Scientist: Let's start with the surface the binder covers. The target is a PPOX class F420-dependent enzyme from Actinomycetes, possibly just one domain of it, and the binder is an 80-residue helical minibinder. The sequences are below.

Target: MSEKLKDLLDSPVFGTVATLQPDGSPHQSVVWVGRDADDLFFVTGVDKRKIRNLRPDPRLSVSVNPPDEPYGYAVISGTARFESAGSRRRMDELAVKYTGLTYAEHNPEVYRSLPELVTVHLTPEKIAARFL
Starting binder: SGLSDEGQASIIAVLQNGIATGDDKGAKKKAKEFLQDIIDNPKNTKEEKFAARFLKKEVDKISVKTLLALVILFIDLYFS

What does that surface look like?

Colleague: Much of it is greasy and aromatic: the target's F14, V30, W32, M91, Y98 and Y103. Around that lie more polar residues, with T44, K48 and K50 in one area and H106, N107 and E109 in another. The binder's helix 4 does most of the covering. Its L68, A69, L70, I72 and L73 meet the greasy part, while D76 hydrogen-bonds to the target's T44 and forms a salt bridge with its K50. Helix 3 adds F50 and F54, near the target's H106 to V110. Every structure and every outcome we discuss is computed; none has been measured.

Scientist: The starting design is the template, then. First round, in the middle of helix 4: tell me if I72→M compromises binding.

Colleague: Yes, binding is predicted to be compromised, so the template stays as it is. The binder's I72 sits against the target's F14 and V30, and M72 touches the same two residues. Both side chains are greasy, and the contacts don't explain the loss.

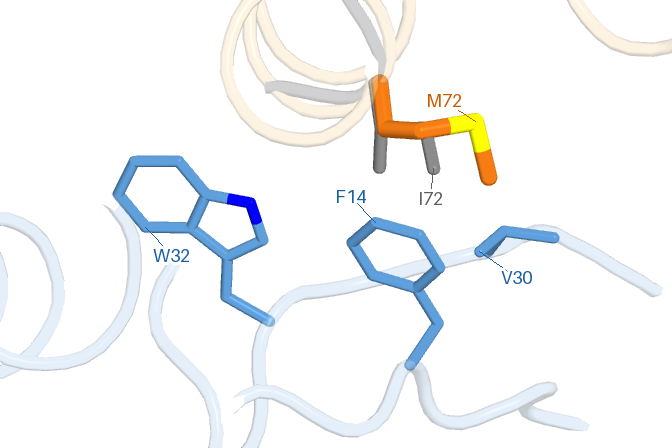
Close-up of I72→M, with the old side chain in gray, the new one in orange and the target's F14, V30 and W32 in blue. Dashes in these pictures mark polar contacts in a single prediction; the text counts only contacts that most of the models share.

Scientist: Next, the small residue on helix 4. I'm worried A69→M might wreck binding. Should I be?

Colleague: Yes, binding is predicted to worsen by a large margin, and the swap is dropped. A69 nestles among the target's F14, W32 and Y98, and its backbone hydrogen-bonds to W32. For M69 the model finds no placement it can trust, so its contacts can't be read. Methionine is much larger than alanine, and the likely problem is lack of room.

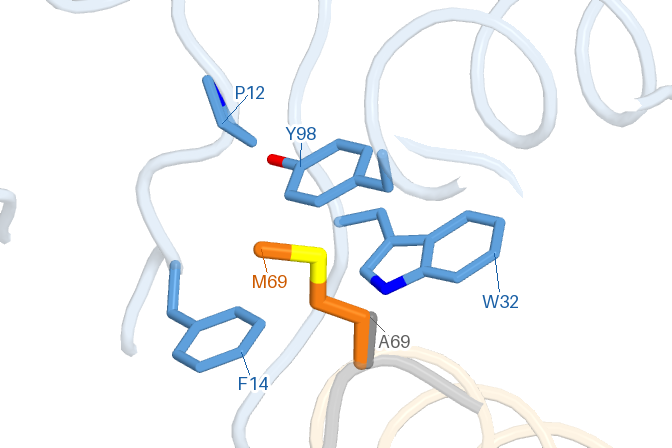
Close-up of A69→M beside the target's P12, F14, W32 and Y98.

Scientist: Is binding gained or reduced with L73→V, further along the same helix?

Colleague: Neither; it's predicted to be about the same, and the template keeps L73. The leucine touches the target's W32, M91 and Y103. The shorter valine still reaches W32 and M91 but gives up Y103. Perhaps a greasy side chain on those first two is enough here.

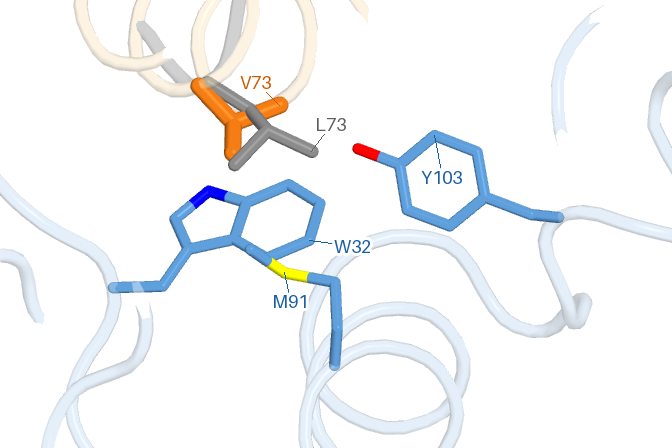
Close-up of L73→V with the target's W32, M91 and Y103.

Scientist: Back to position 69. Might the A69→R variant be expected to bind the target more poorly?

Colleague: Yes, poorer binding is expected, and A69 stays. R69 keeps the backbone hydrogen bond to the target's W32 and the contacts with F14 and Y98. It also touches P12, and its side chain hydrogen-bonds to the backbone of Y98. What it loses is the packing on W32. A long, charged side chain probably suits this greasy spot badly, even with an extra hydrogen bond.

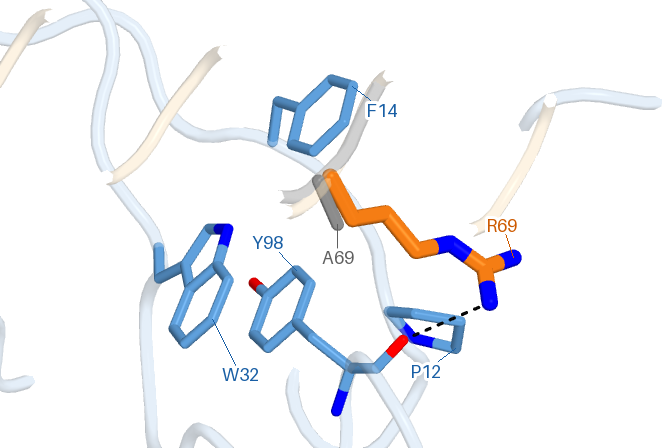
Close-up of A69→R near the target's P12, F14, W32 and Y98.

Scientist: Now the acid near the end of helix 4. Is the D76→V variant a stronger binder?

Colleague: No, it's predicted to be a much weaker one, so D76 remains. The aspartate has a hydrogen bond to the target's T44 and a salt bridge with its K50. The model can't place V76 reliably, but valine's side chain can make neither interaction. Losing that polar pairing is the likely cost.

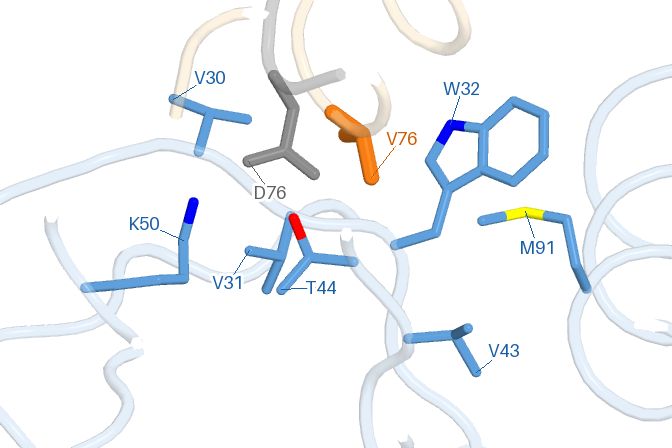
Close-up of D76→V, showing the target's V30, V31, W32, V43, T44, K50 and M91.

Scientist: Summarise the binding consequence of the L68→M variant for the target.

Colleague: Unaltered binding, as far as the prediction can tell, and L68 stays in the template. This helix 4 residue rests on the target's F14, and M68 does the same. One flexible greasy side chain replaces another, so the similar result is unsurprising.

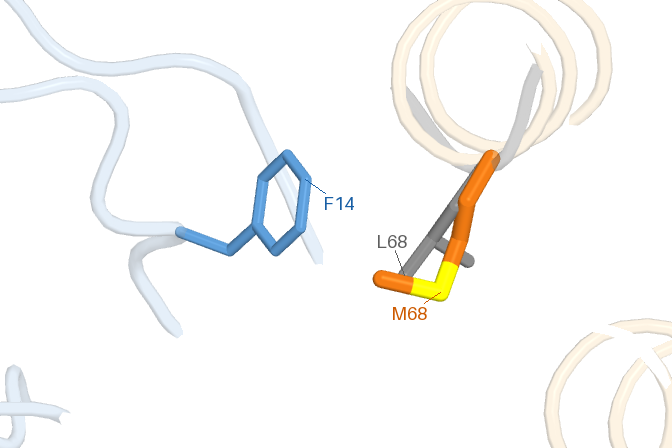
Close-up of L68→M against the target's F14.

Scientist: Tell me if L77→F compromises binding. That one is near the end of helix 4.

Colleague: It doesn't; predicted binding is intact, with no gain to justify changing the template. L77 packs against the target's T44 and M91, and its backbone hydrogen-bonds to K48. F77 keeps all of that and adds the target's L114 and L117. Meanwhile the binder's L73 loses its contact with M91, which may offset some of the new packing.

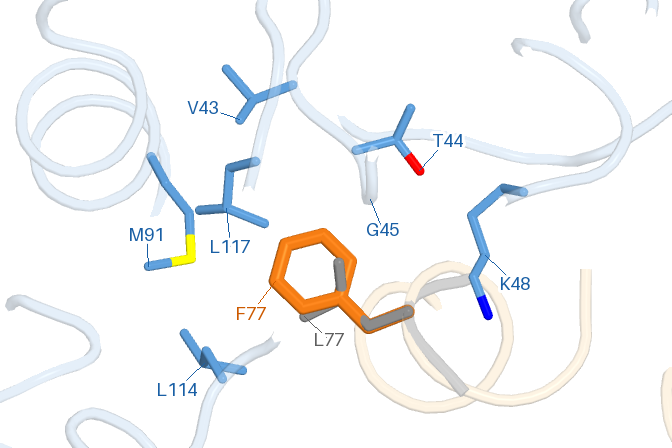
Close-up of L77→F among the target's V43, T44, G45, K48, M91, L114 and L117.

Scientist: I'm worried A69→N might wreck binding, even though asparagine is smaller than the other replacements at 69. Should I be?

Colleague: Yes, binding is predicted to worsen, though not as badly as with methionine, and A69 stays. N69 keeps the backbone hydrogen bond to the target's W32 and the contacts with F14 and Y98, and its side chain hydrogen-bonds to the backbone of Y98. Its packing on W32 is gone. Asparagine is both larger and more polar than alanine, and either could hurt here.

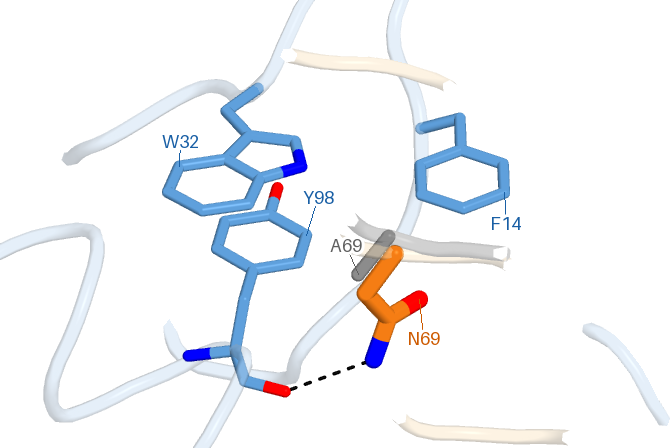
Close-up of A69→N with the target's F14, W32 and Y98.

Scientist: Is binding gained or reduced with F79→V, close to the binder's C-terminus?

Colleague: Neither; the predicted binding is unchanged, and F79 stays. Both the phenylalanine and the valine only graze the target's K48, so this side chain probably has little to contribute. Nearby, L77 loses its backbone hydrogen bond to K48 and S80 loses its hydrogen bond to K50. The contacts don't show why those losses go unpunished.

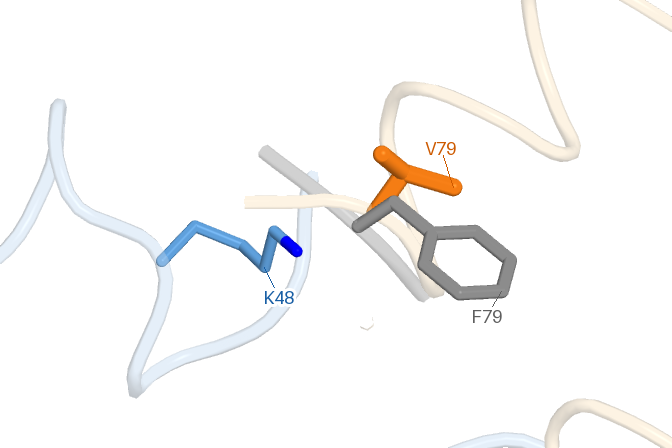
Close-up of F79→V near the target's K48.

Scientist: Over to helix 3. Might the F54→K variant be expected to bind the target more poorly?

Colleague: No; it's predicted to bind better, and K54 is carried forward in the new template. F54 packs on the target's H106, N107 and V110. K54 gives up H106, keeps N107 and V110, and forms a salt bridge with E109. Pairing a positive charge with that acid is the likely benefit.

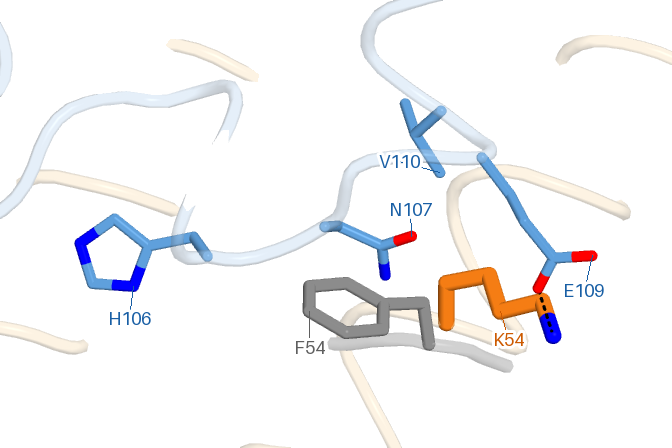
Close-up of F54→K facing the target's H106, N107, E109 and V110.

Scientist: With K54 in place, is the Y78→F variant a stronger binder?

Colleague: No, it's predicted to bind about as well as the template, so Y78 stays. This helix 4 tyrosine packs on the target's P115, whereas F78 packs on V110 and L114. Around it, the binder's A51 gains V110, K54 trades packing on N107 for packing on E109, and L73 loses M91. An aromatic ring is kept, and the contacts gained and lost may roughly balance.

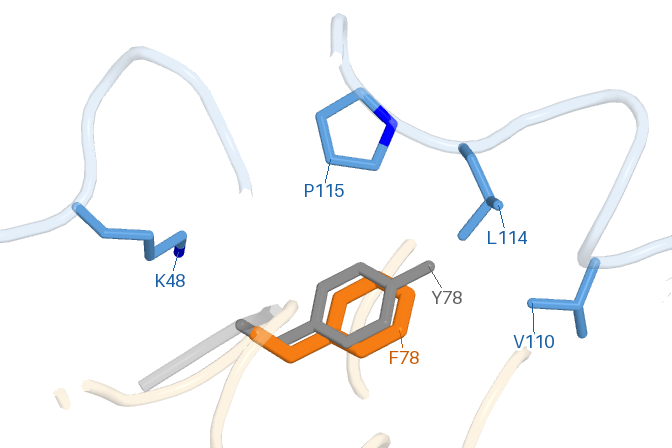
Close-up of Y78→F with the target's K48, V110, L114 and P115.

Scientist: Summarise the binding consequence of the A69→I variant for the target.

Colleague: Reduced binding, by prediction, so alanine holds its place. I69 keeps every contact A69 had with the target, including the backbone hydrogen bond to W32, and adds T99. The cost shows up elsewhere: the binder's T66 and L70 lose T99, and L77 loses M91. There are gains too, with D76 touching V31 and new backbone hydrogen bonds from D76 to T44 and from S80 to K50. Isoleucine is greasy, so its extra bulk is the likelier fault.

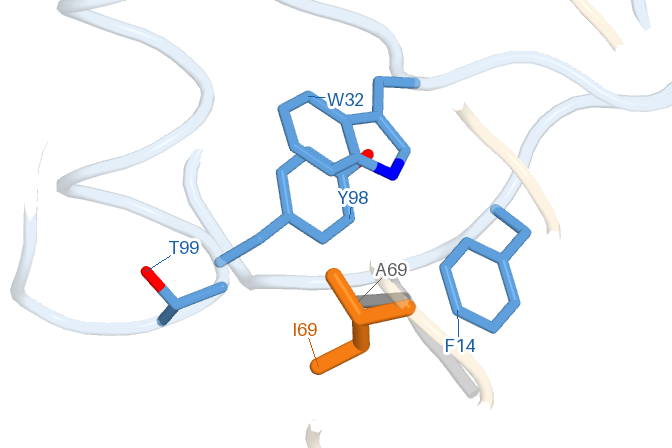
Close-up of A69→I beside the target's F14, W32, Y98 and T99.

Scientist: Tell me if D76→Y compromises binding. Unlike valine, tyrosine can still hydrogen-bond.

Colleague: Yes, binding is predicted to be badly compromised, and D76 stays. Y76 packs on the target's V31, W32 and M91, and its side chain hydrogen-bonds to the backbones of W32 and V43. But the links to T44 and K50 are gone, and the whole binder shifts on the surface. F50 loses both E109 and V110, and K54 loses N107, while A69 and I72 pick up new contacts. Tyrosine is probably too large to stand in for aspartate here.

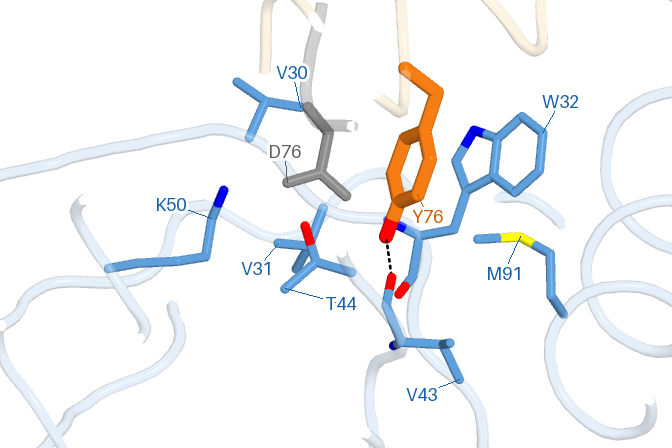
Close-up of D76→Y around the target's V30, V31, W32, V43, T44, K50 and M91.

Scientist: I'm worried A69→W might wreck binding. Should I be?

Colleague: Yes, a large loss is predicted, and the template keeps A69. W69 holds on to the target's F14, W32 and Y98, along with the backbone hydrogen bond to W32, and it adds P12 and V13. K54 also gains packing on E109, but L70 loses W32. More contact at this position doesn't bring better predicted binding, and the side chain's size is again the likely trouble.

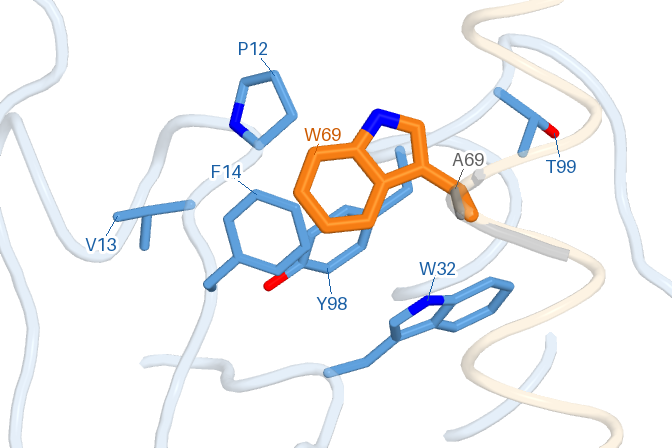
Close-up of A69→W near the target's P12, V13, F14, W32, Y98 and T99.

Scientist: Is binding gained or reduced with F79→Y?

Colleague: Neither; it's predicted to stay about the same, and F79 remains. Like the phenylalanine, Y79 only brushes the target's K48. The one other change is that A51 gains a contact with V110. The added hydroxyl finds no partner on the target, which fits a position at the margin of the interface.

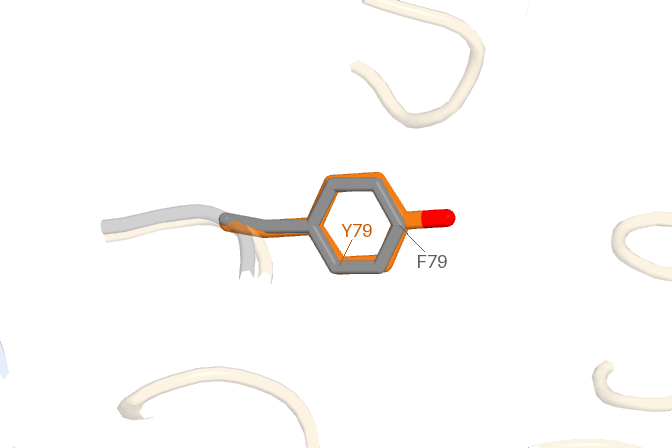
Close-up of F79→Y, where no target residue is close enough to be drawn.

Scientist: Might the F50→V variant be expected to bind the target more poorly? This is helix 3 again, one turn before K54.

Colleague: Yes, poorer binding is expected, so F50 stays. The phenylalanine packs on the target's E109 and V110, and V50 has no lasting contact with the target at all. Y78 also loses P115, although I72 gains V31. Valine is probably too small to fill the phenylalanine's place.

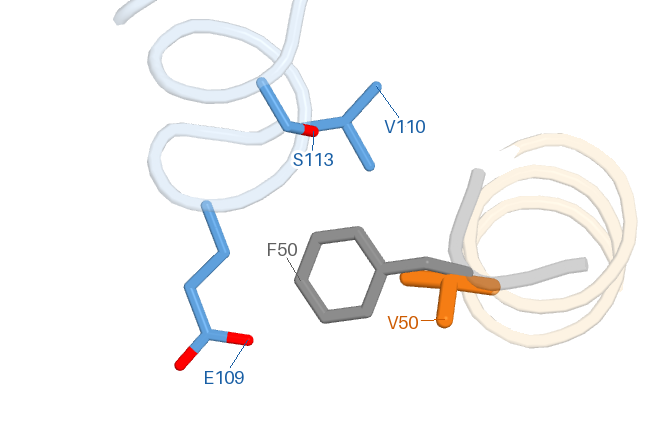
Close-up of F50→V with the target's E109, V110 and S113.

Scientist: Is the D76→N variant a stronger binder? It gives up the negative charge facing K50.

Colleague: Yes, it's predicted to be stronger, and N76 joins K54 in the template. The salt bridge with the target's K50 goes, but N76's side chain hydrogen-bonds to K50, to T44 and to the backbone of V43, while its own backbone bonds to T44. Elsewhere, I12 gains V30, I72 gains V31 and S80 gains a backbone hydrogen bond to K50; A69 loses Y98. Asparagine is close to aspartate in size and still polar, so the wider set of hydrogen bonds may outweigh the lost charge.

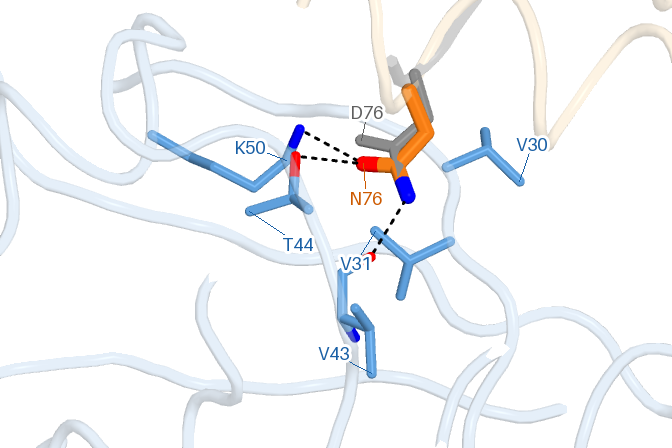
Close-up of D76→N with the target's V30, V31, V43, T44 and K50.

Scientist: Summarise the binding consequence of the L70→E variant for the target.

Colleague: Reduced binding is predicted, and L70 stays. In the current template this helix 4 leucine packs on the target's W32, T99, Y103 and H106. E70 hydrogen-bonds to H106 and packs on it, but loses the other three, while A69 regains Y98. A charged side chain is probably a poor match for the aromatic part of that surface.

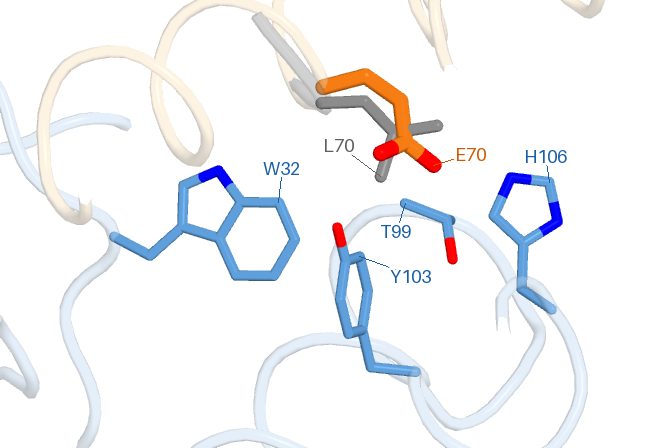
Close-up of L70→E among the target's W32, T99, Y103 and H106.

Scientist: So where does the design end up?

Colleague: The best design is the template carrying F54→K and D76→N, and its predicted binding is far better than the starting design's.

Final binder: SGLSDEGQASIIAVLQNGIATGDDKGAKKKAKEFLQDIIDNPKNTKEEKFAARKLKKEVDKISVKTLLALVILFINLYFS

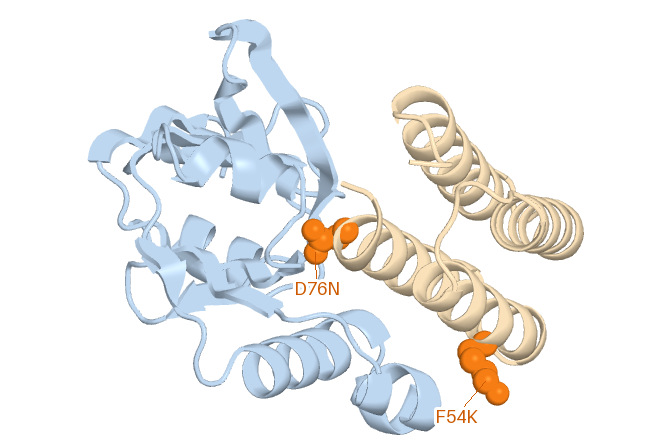
The whole final complex, with the target in pale blue, the binder in pale orange and the side chains that differ from the start shown as orange spheres.

Scientist: What does this target want from a binder, then?

Colleague: The predictions favor a greasy helix 4 with one very small residue in it. Position 69 should stay alanine: methionine, arginine, asparagine, isoleucine and tryptophan are all predicted to do worse, whether or not they add contacts. Around it, L70 should stay greasy against the target's W32, T99 and Y103, since glutamate there is predicted to cost binding. I72 also looks worth keeping, though why methionine does worse is unclear.

Position 76 needs a compact polar side chain that can reach the target's T44 and K50. Asparagine is favored over aspartate, and valine and tyrosine should be avoided. On helix 3, keep the large aromatic F50 against E109 and V110, and put a lysine at 54, where it can pair with E109.

Other positions look more forgiving. Valine at 73, methionine at 68 and phenylalanine at 77 or 78 all come out about level, as do valine and tyrosine at 79, which hardly meets the target. The broader lesson is to judge a swap by what it displaces as well as what it touches. These are patterns in predictions, and whether any of these designs really binds is still unknown.